The starting design was a 94-residue minibinder of helices and β-strands, aimed at a peptidase C51 domain-containing protein from Methyloligella (the target sequence may be just one domain of it). It had no clearly defined way of sitting on the target. All structures and outcomes here are model predictions, and none was measured in an experiment.

Target sequence: MRVVFLALSLFMLTVQPSFADMPFGKKTANIGGFMKGAKAPWLKKATQDVGTNPTGWSRQWCGRYMRSVMPNPISSNRAIDWRHYGKGLNGPKVGAVAVMPHHVGIVQSFDANSVTLVSGNHSGSAGARKVGVGRYSRSRIVAYRWP

Starting binder: MSLIEKIVKKLEENEEAKFTLDNIEFDVKVKRDPFTGRYADLEVNSSRDGVLRTVMVAFKDIIKQLGLEGLSPKERLLKILQKALKEALELINA

Predicted structure:
Amino acid sequence: MRVVFLALSLFMLTVQPSFADMPFGKKTANIGGFMKGAKAPWLKKATQDVGTNPTGWSRQWCGRYMRSVMPNPISSNRAIDWRHYGKGLNGPKVGAVAVMPHHVGIVQSFDANSVTLVSGNHSGSAGARKVGVGRYSRSRIVAYRWP
Amino acid sequence: MSLIEKIVKKLEENEEAKFTLDNIEFDVKVKRDPFTGRYADLEVNSSRDGVLRTVMVAFKDIIKQLGLEGLSPKERLLKILQKALKEALELINA
């Protein structure tokens, strides 16, 4: 295997445009545009929280964080208990709650193999944890839920 | 030894490797399935200028996606690490 595979990473070095920085111009349907902006306000809130720790907790706070951003939240702080939240979905949807056995977050985007989540208690390494953005294999998600 | 091979060696020895590349701080962890003892998950945490991103991949999914069934555990780890690092760079730079 050639050592230049890390050099392929330089090909991918681009500044990430924020979804919030990308106004897609005038919506073709005024009602649709307004409704889309309001459909997942919790995702917008969570995205604004990235890089912070709004809970003040030091450990195991991803489920706790969800209670601060989601409407009609569950009363448990356990990530797995979010599998009972709201209505079930058959797959990922932007704004949905994606539940794993030990982690939970809000779907920002997805493709055939993975989901990208905004979530609390986001690991960087040992040390302080923050709300962050992560990509996870879809096979790790045990439930998609909608408020 | 190439950088990727040095990282694989650290993962085999310590189940964690930390390094910096292009001003991006990486913390890579591999976890084993507690029932089989085999590598199960690879977690790549990337940070730059306060931006934090995570890529978490399951070995079983990538082995199937890339057809790695015939490779040794070390060769699988190398291939999966390459894919996860590429995804991590895409995520922090996108």
């Amino acid at each position: 295997m050639r050592v230049v595979f890390l050099a392929l990473s330089l090909f991918m070095l681009t500044v990430q445009p924020s979804f919030a920085d990308m106004p897609f111009g005038k919506k073709t349907a005024n009602i649709g545009g307004f409704m889309k902006g309001a459909k997942a306000p919790w995702l917008k809130k969570a995205t604004q929280d990235v890089g912070t720790n709004p809970t003040g907790w030091s450990r195991q706070w991803c489920g706790r964080y969800m209670r601060s951003v989601m409407p009609n939240p569950i009363s448990s702080n356990r990530a797995i208990d979010w599998r009972h939240y709201g209505k079930g979905l058959n797959g990922p949807k932007v704004g949905a709650v994606a539940v794993m056995p030990h982690h939970v977050g809000i779907v920002q985007s997805f493709d055939a193999n993975s989901v990208t989540l905004v979530s609390g208690n986001h690991s960087g390494s040992a040390g302080a944890r923050k709300v962050g953005v992560g990509r996870y294999s879809r096979s790790r998600i045990v439930a998609y839920r909608w408020p | 030894m190439s950088l990727i091979e040095k990282i694989v060696k650290k993962l085999e020895e310590n189940e964690e490797a930390k390094f910096t590349l292009d001003n991006i701080e990486f913390d890579v962890k591999v976890k084993r399935d507690p029932f089989t003892g085999r590598y199960a998950d690879l977690e790549v945490n990337s940070s730059r200028d306060g931006v934090l991103r995570t890529v978490m991949v399951a070995f079983k999914d990538i082995i199937k996606q890339l057809g790695l069934e015939g490779l040794s555990p070390k060769e699988r780890l190398l291939k999966i690490l390459q894919k996860a690092l590429k995804e991590a760079l895409e995520l922090i730079n996108a």

Substitutions always refer to the binder, and each mutant was built on and compared with the current lead, the best design up to that point.

## Mutant 1

A58P changed the binder's fourth strand and A94Q its C-terminal residue. Neither alanine had an identifiable partner on the target. With this pair, the binder was predicted to bind far more avidly, and it became the current lead.

It now took up a defined pose, with P58 resting on target S137 and Q94 grazing target R135. Proline's rigid ring may have steadied the strand, but the two substitutions could not be credited separately.

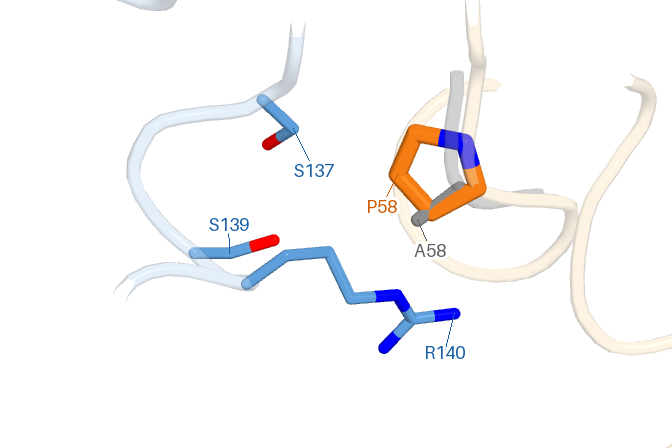
A58P beside target S137, S139 and R140, with the old side chain in gray, the new one in orange and target residues in blue. The close-ups each come from a single predicted structure, whose polar contacts are dashed; the discussion ignores those that don't recur across predictions.

## Mutant 2

R53V replaced a fourth-strand arginine that lay against target V133, and Q94L replaced the glutamine grazing target R135. Under these substitutions, predicted affinity fell steeply.

The mutant had no reliable pose and was dropped. Both new side chains were hydrophobic, but such modest original contacts did little to explain the loss.

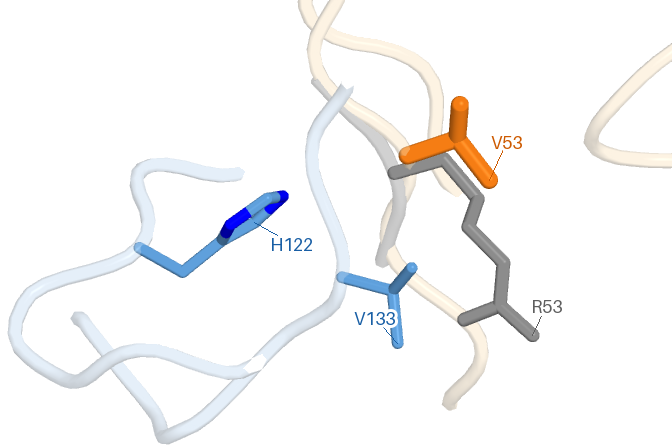
R53V near target H122 and V133, overlaid on the lead's pose.

## Mutant 3

T54E and P58Q both altered the fourth strand. T54 hydrogen-bonded to target H122 while its backbone paired with target V133 and R135, and P58 rested on target S137. The variant gave a large predicted loss of affinity.

No stable placement emerged. Threonine branches at its β-carbon and favors an extended backbone, so a long, charged glutamate may have weakened the strand pairing. Losing the proline could also have contributed.

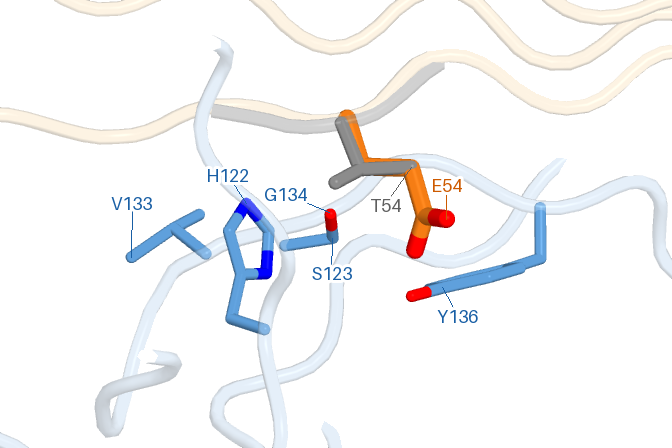
T54E among target H122, V133 and Y136, overlaid on the lead's pose.

## Mutant 4

E25Q changed a second-strand residue hydrogen-bonded to target S125. R53L and P58I changed the residues lying against target V133 and S137. Against the target, this variant was predicted to perform far worse than the current lead.

Its position became uncertain. Glutamine can still hydrogen-bond, and leucine and isoleucine can still pack, so the contacts offered no clear culprit.

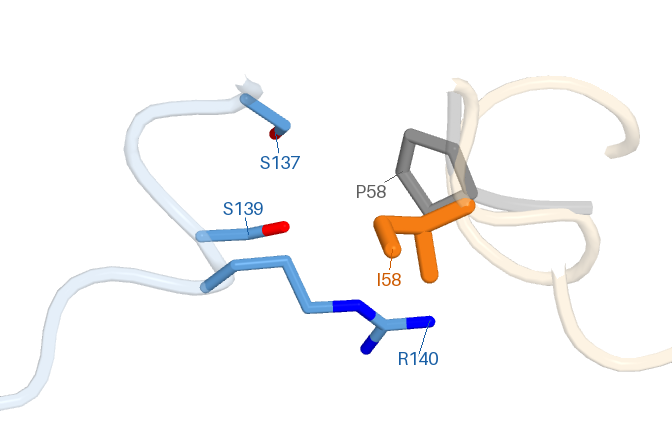
P58I near target S137, S139 and R140, overlaid on the lead's pose.

## Mutant 5

D27E lengthened a second-strand residue packed against target S125, and Q94F replaced the glutamine near target R135. D61R changed a second-helix aspartate that hydrogen-bonded to target S137 and S139. With these substitutions, the binder was expected to bind much less avidly.

It no longer settled on the target. A short carboxylate is well suited to accepting hydrogen bonds from serines, whereas arginine is a long, positive donor, making D61R a plausible contributor.

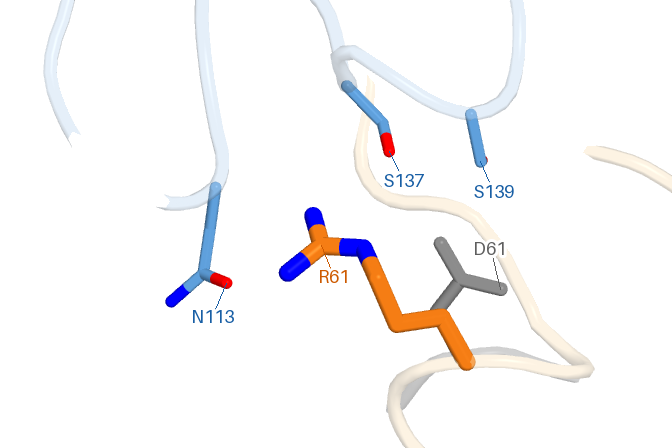
D61R near target N113, S137 and S139, overlaid on the lead's pose.

## Mutant 6

K18H and E25L changed first- and second-strand residues that respectively brushed and hydrogen-bonded to target S125. D41E lengthened a third-strand aspartate salt-bridged to target R140. Under this set, computed affinity dropped sharply.

The pose was lost. Leucine has no side-chain hydrogen-bonding group, and although glutamate kept the charge at 41, its extra methylene may have misplaced it.

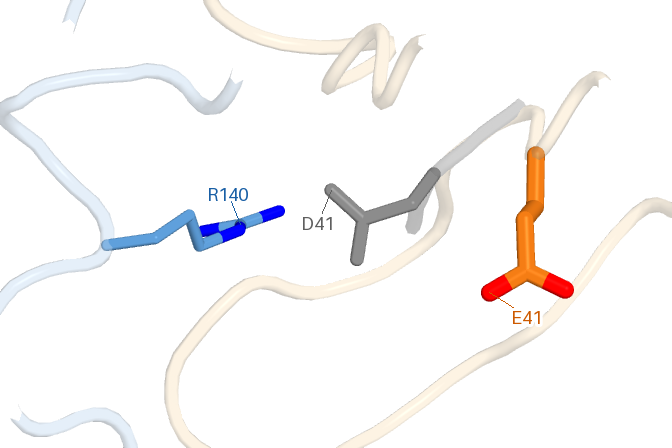
D41E and target R140, overlaid on the lead's pose.

## Mutant 7

S47Y enlarged a third-strand serine that just reached target S125. T54Q replaced the threonine bonded to target H122 and paired with the target strand. The variant showed a large loss in predicted affinity.

No convincing arrangement remained. Glutamine is uncharged, which suggested that any problem at 54 involved length or lost branching as well as, or instead of, charge. The bulky tyrosine could equally have crowded the target loop.

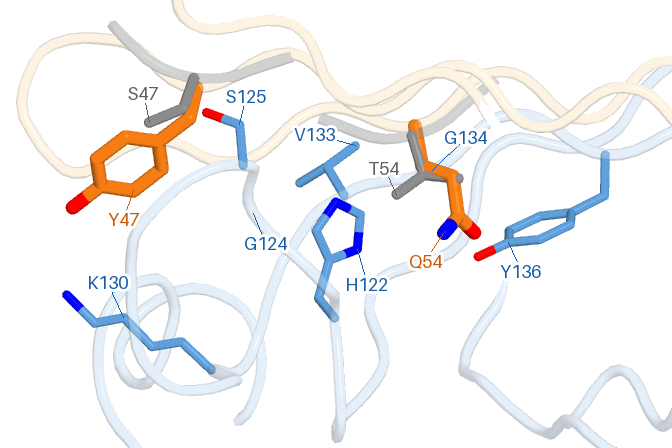
T54Q and S47Y near target H122, S125 and V133, overlaid on the lead's pose.

## Mutant 8

E25D shortened the hydrogen-bond partner of target S125, and K29W removed a second-strand positive charge close to target R129. D61F replaced the aspartate bonded to target S137 and S139. Against the target, the modelled variant fared much worse than the current lead.

It found no settled position. Any relief of charge repulsion at 29 was apparently outweighed, perhaps because phenylalanine, like arginine, could not stand in for the carboxylate at 61.

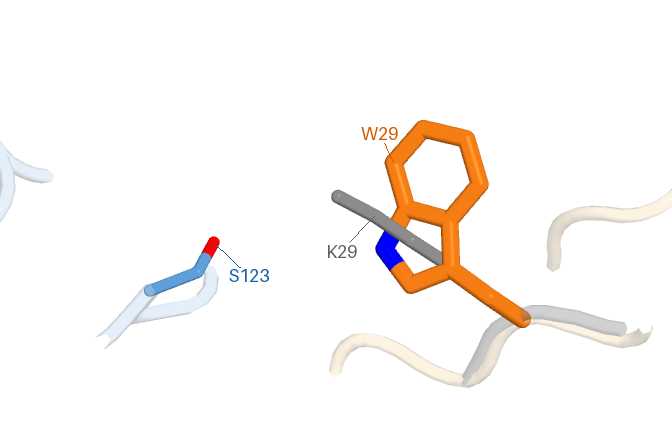
K29W near target S123, overlaid on the lead's pose.

## Mutant 9

E25Y put an aromatic ring in place of the glutamate bonded to target S125. V55T made polar a fourth-strand valine that lightly touched target R135. With both, the binder was predicted to hold the target far less avidly.

Its placement was unreliable. Threonine has nearly valine's shape, and tyrosine can hydrogen-bond, so the contacts left the size of this loss unexplained.

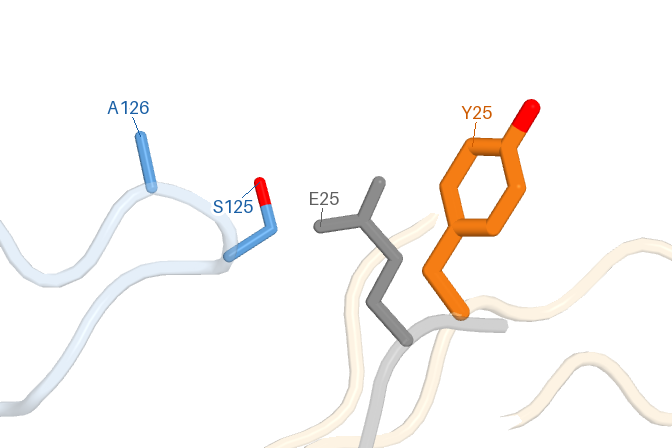
E25Y beside target S125 and A126.

## Mutant 10

E25L and D27E changed second-strand acids that contacted target S125. L52M replaced a fourth-strand leucine packed against target K130. Under these substitutions, expected affinity went down steeply.

The binder lost its defined position. Flexible methionine may have packed less snugly than branched leucine, but the other two substitutions had each appeared in a losing mutant already.

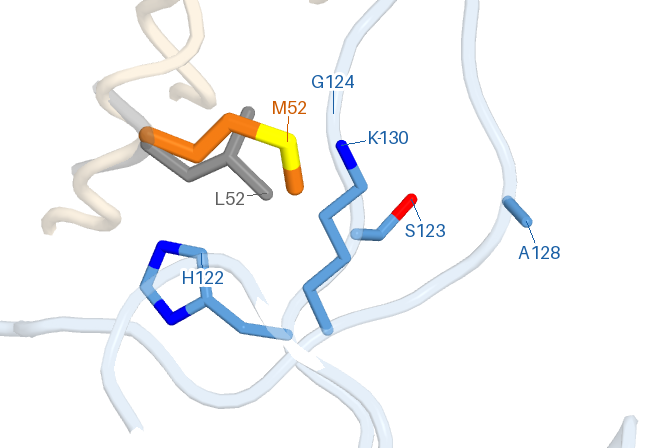
L52M near target H122, S123 and K130, overlaid on the lead's pose.

## Mutant 11

I4F changed a first-helix residue with no consistent target contact. R53A trimmed the arginine lying against target V133, and E87D shortened a third-helix glutamate that grazed target R135. The variant gave a large predicted gain in affinity and became the current lead, retaining P58 and Q94.

The binder shifted. F4 packed against L8 in a target helix, D87 lay against target R135 and formed a salt bridge with it, and A53 only brushed target V133. Elsewhere, L52 gained contact with target S123, L91 with target V133, and Q94 hydrogen-bonded to target Q108.

The aromatic ring and shorter acid plausibly added hydrophobic and ionic anchors. Alanine may have allowed a shift that the larger valine and leucine would not, though none of these substitutions was tested alone.

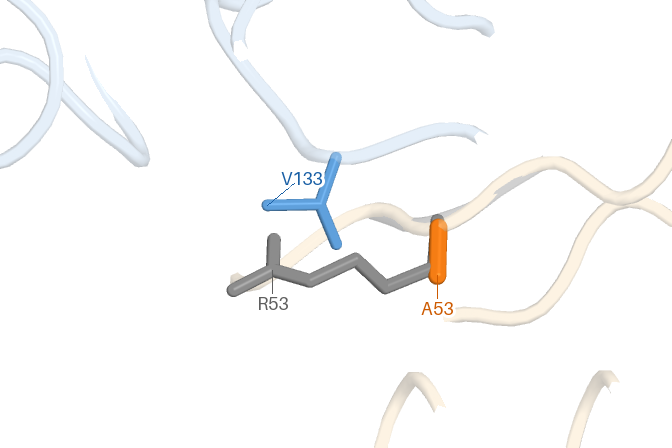
R53A beside target V133, with the previous binder overlaid on the new pose.

## Mutant 12

E25K reversed a charge that now only skimmed target S125. In the third helix, L85V changed a residue with no consistent target contact, and L91G removed a side chain packed against target V133 and G134. Against the target, this variant was predicted to do far worse than the current lead.

No dependable pose survived. Glycine offers no side chain for packing and tends to destabilize helices, so L91G was a reasonable suspect.

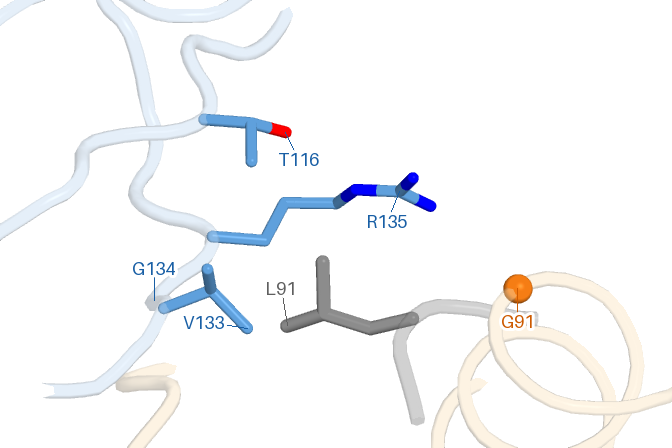
L91G near target T116, V133 and G134, overlaid on the lead's pose.

## Mutant 13

T54E replaced the threonine bonded to target H122 and paired with the target strand. V55L enlarged its neighbor, which brushed target R135, and L91M altered the contact with target V133 and G134. With these changes, the modelled binder bound much less avidly.

Its pose was undefined. Two adjacent β-branched residues had gone, possibly loosening the pairing strand, and methionine may not have reproduced leucine's fit.

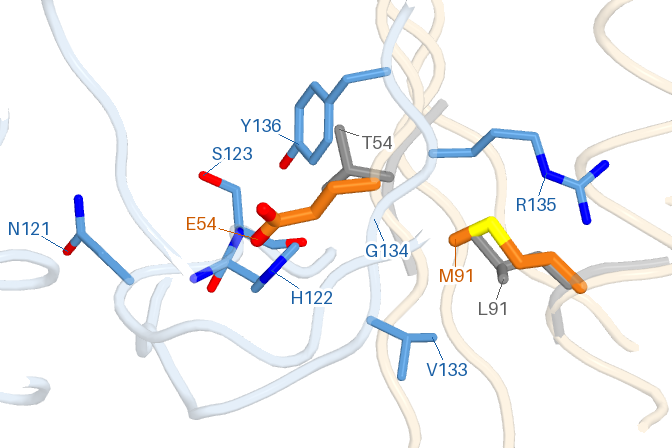
T54E and L91M near target H122, V133, G134 and R135, overlaid on the lead's pose.

## Mutant 14

D41T and the third-helix substitution E90Q neutralized acids salt-bridged to target R140 and R135, respectively. L91A shrank the leucine against target V133 and G134. Under this combination, predicted affinity fell a long way.

The binder had no clear resting place. Neutral side chains cannot form salt bridges and alanine covers little surface, so all three substitutions may have contributed.

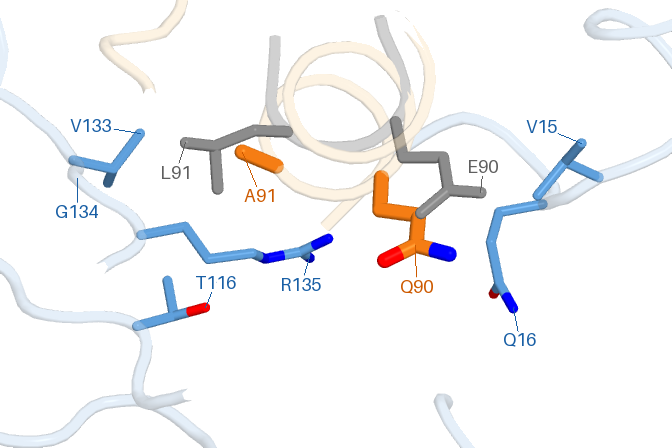
L91A and E90Q near target V133, G134 and R135, overlaid on the lead's pose.

## Mutant 15

F4Y added a hydroxyl to the ring against target L8. T54Q replaced the partner of target H122, and Q94V replaced the partner of target Q108. The variant suffered a large computed loss of affinity.

A defined pose was absent, as with every replacement of T54. Valine also could not supply glutamine's side-chain hydrogen bond, and a hydroxyl may have sat poorly against leucine.

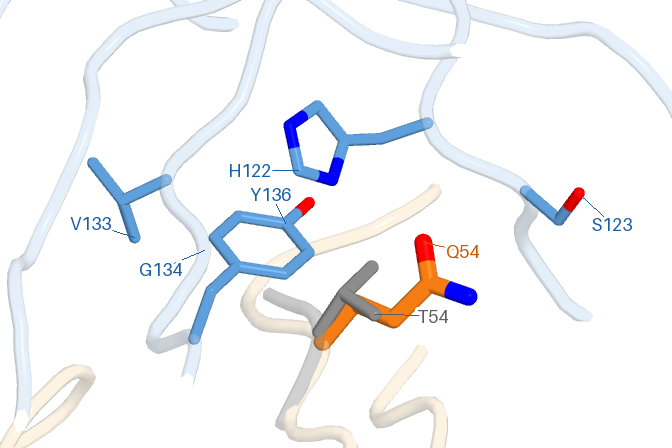
T54Q near target H122, V133 and Y136, overlaid on the lead's pose.

## Mutant 16

E25T changed the residue skimming target S125, and P58A restored the original alanine opposite target S137. K86R replaced a third-helix lysine packed against target M12. Against the target, the variant was predicted to perform worse than the current lead.

It kept a pose, though a shifted one. T25 packed against target S125, M56 gained contact with target R140, and L91 with target R135. However, A58 only grazed target S137 and R140, and R86 had no lasting contact, losses that may have outweighed the gains. Proline was evidently not required for a pose in this background.

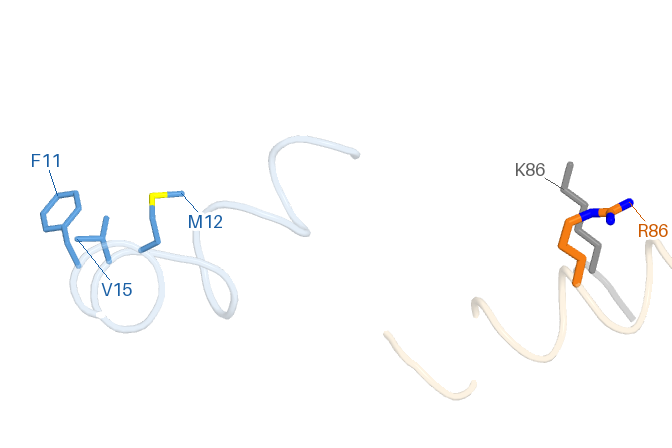
K86R near target F11, M12 and V15.

## Mutant 17

F4A removed the ring packed against target L8, and Q94F replaced the glutamine bonded to target Q108. With this pair, the binder was expected to bind far less avidly.

It could no longer be placed reliably. Alanine probably could not reach target L8, and phenylalanine lacks an amide for hydrogen bonding.

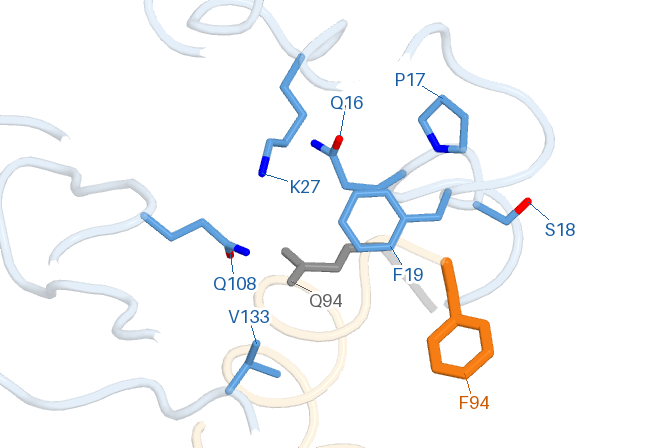
Q94F near target F19, Q108 and V133, overlaid on the lead's pose.

## What the target wants

The best design was mutant 11, carrying I4F, R53A, A58P, E87D and A94Q. Its interface was confidently modelled, and its predicted binding was far better than the starting design's.

Final binder: MSLFEKIVKKLEENEEAKFTLDNIEFDVKVKRDPFTGRYADLEVNSSRDGVLATVMVPFKDIIKQLGLEGLSPKERLLKILQKALKDALELINQ

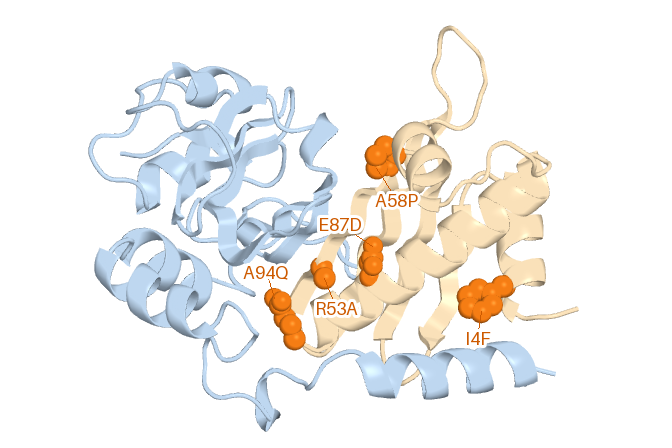
The final complex, with the target in pale blue, the binder in pale orange and side chains that differ from the start as orange spheres.

The predictions favored a binder strand running alongside the target's, with the backbones of L52, T54 and M56 hydrogen-bonded to target V133 and R135. Along it, they favored leucine at 52 against the target's H122–K130 loop, compact threonine at 54 for target H122, and proline at 58 against target S137. M56 also packed against target Y136, while a small alanine sufficed at 53.

Around that strand, they favored acids facing the target's arginines and serines: D41 for R140, D87 and E90 for R135, and D61 for S137 and S139. Packing came from F4 on target L8, K86 on target M12, and L91 on target V133 and G134, while the polar Q94 bonded to target Q108.

The predictions argued against long polar side chains at 54, loss of the interface acids, smaller or more flexible residues at 91, and hydrophobic residues at 94. Because every mutant combined substitutions, these preferences remained inferences about individual positions.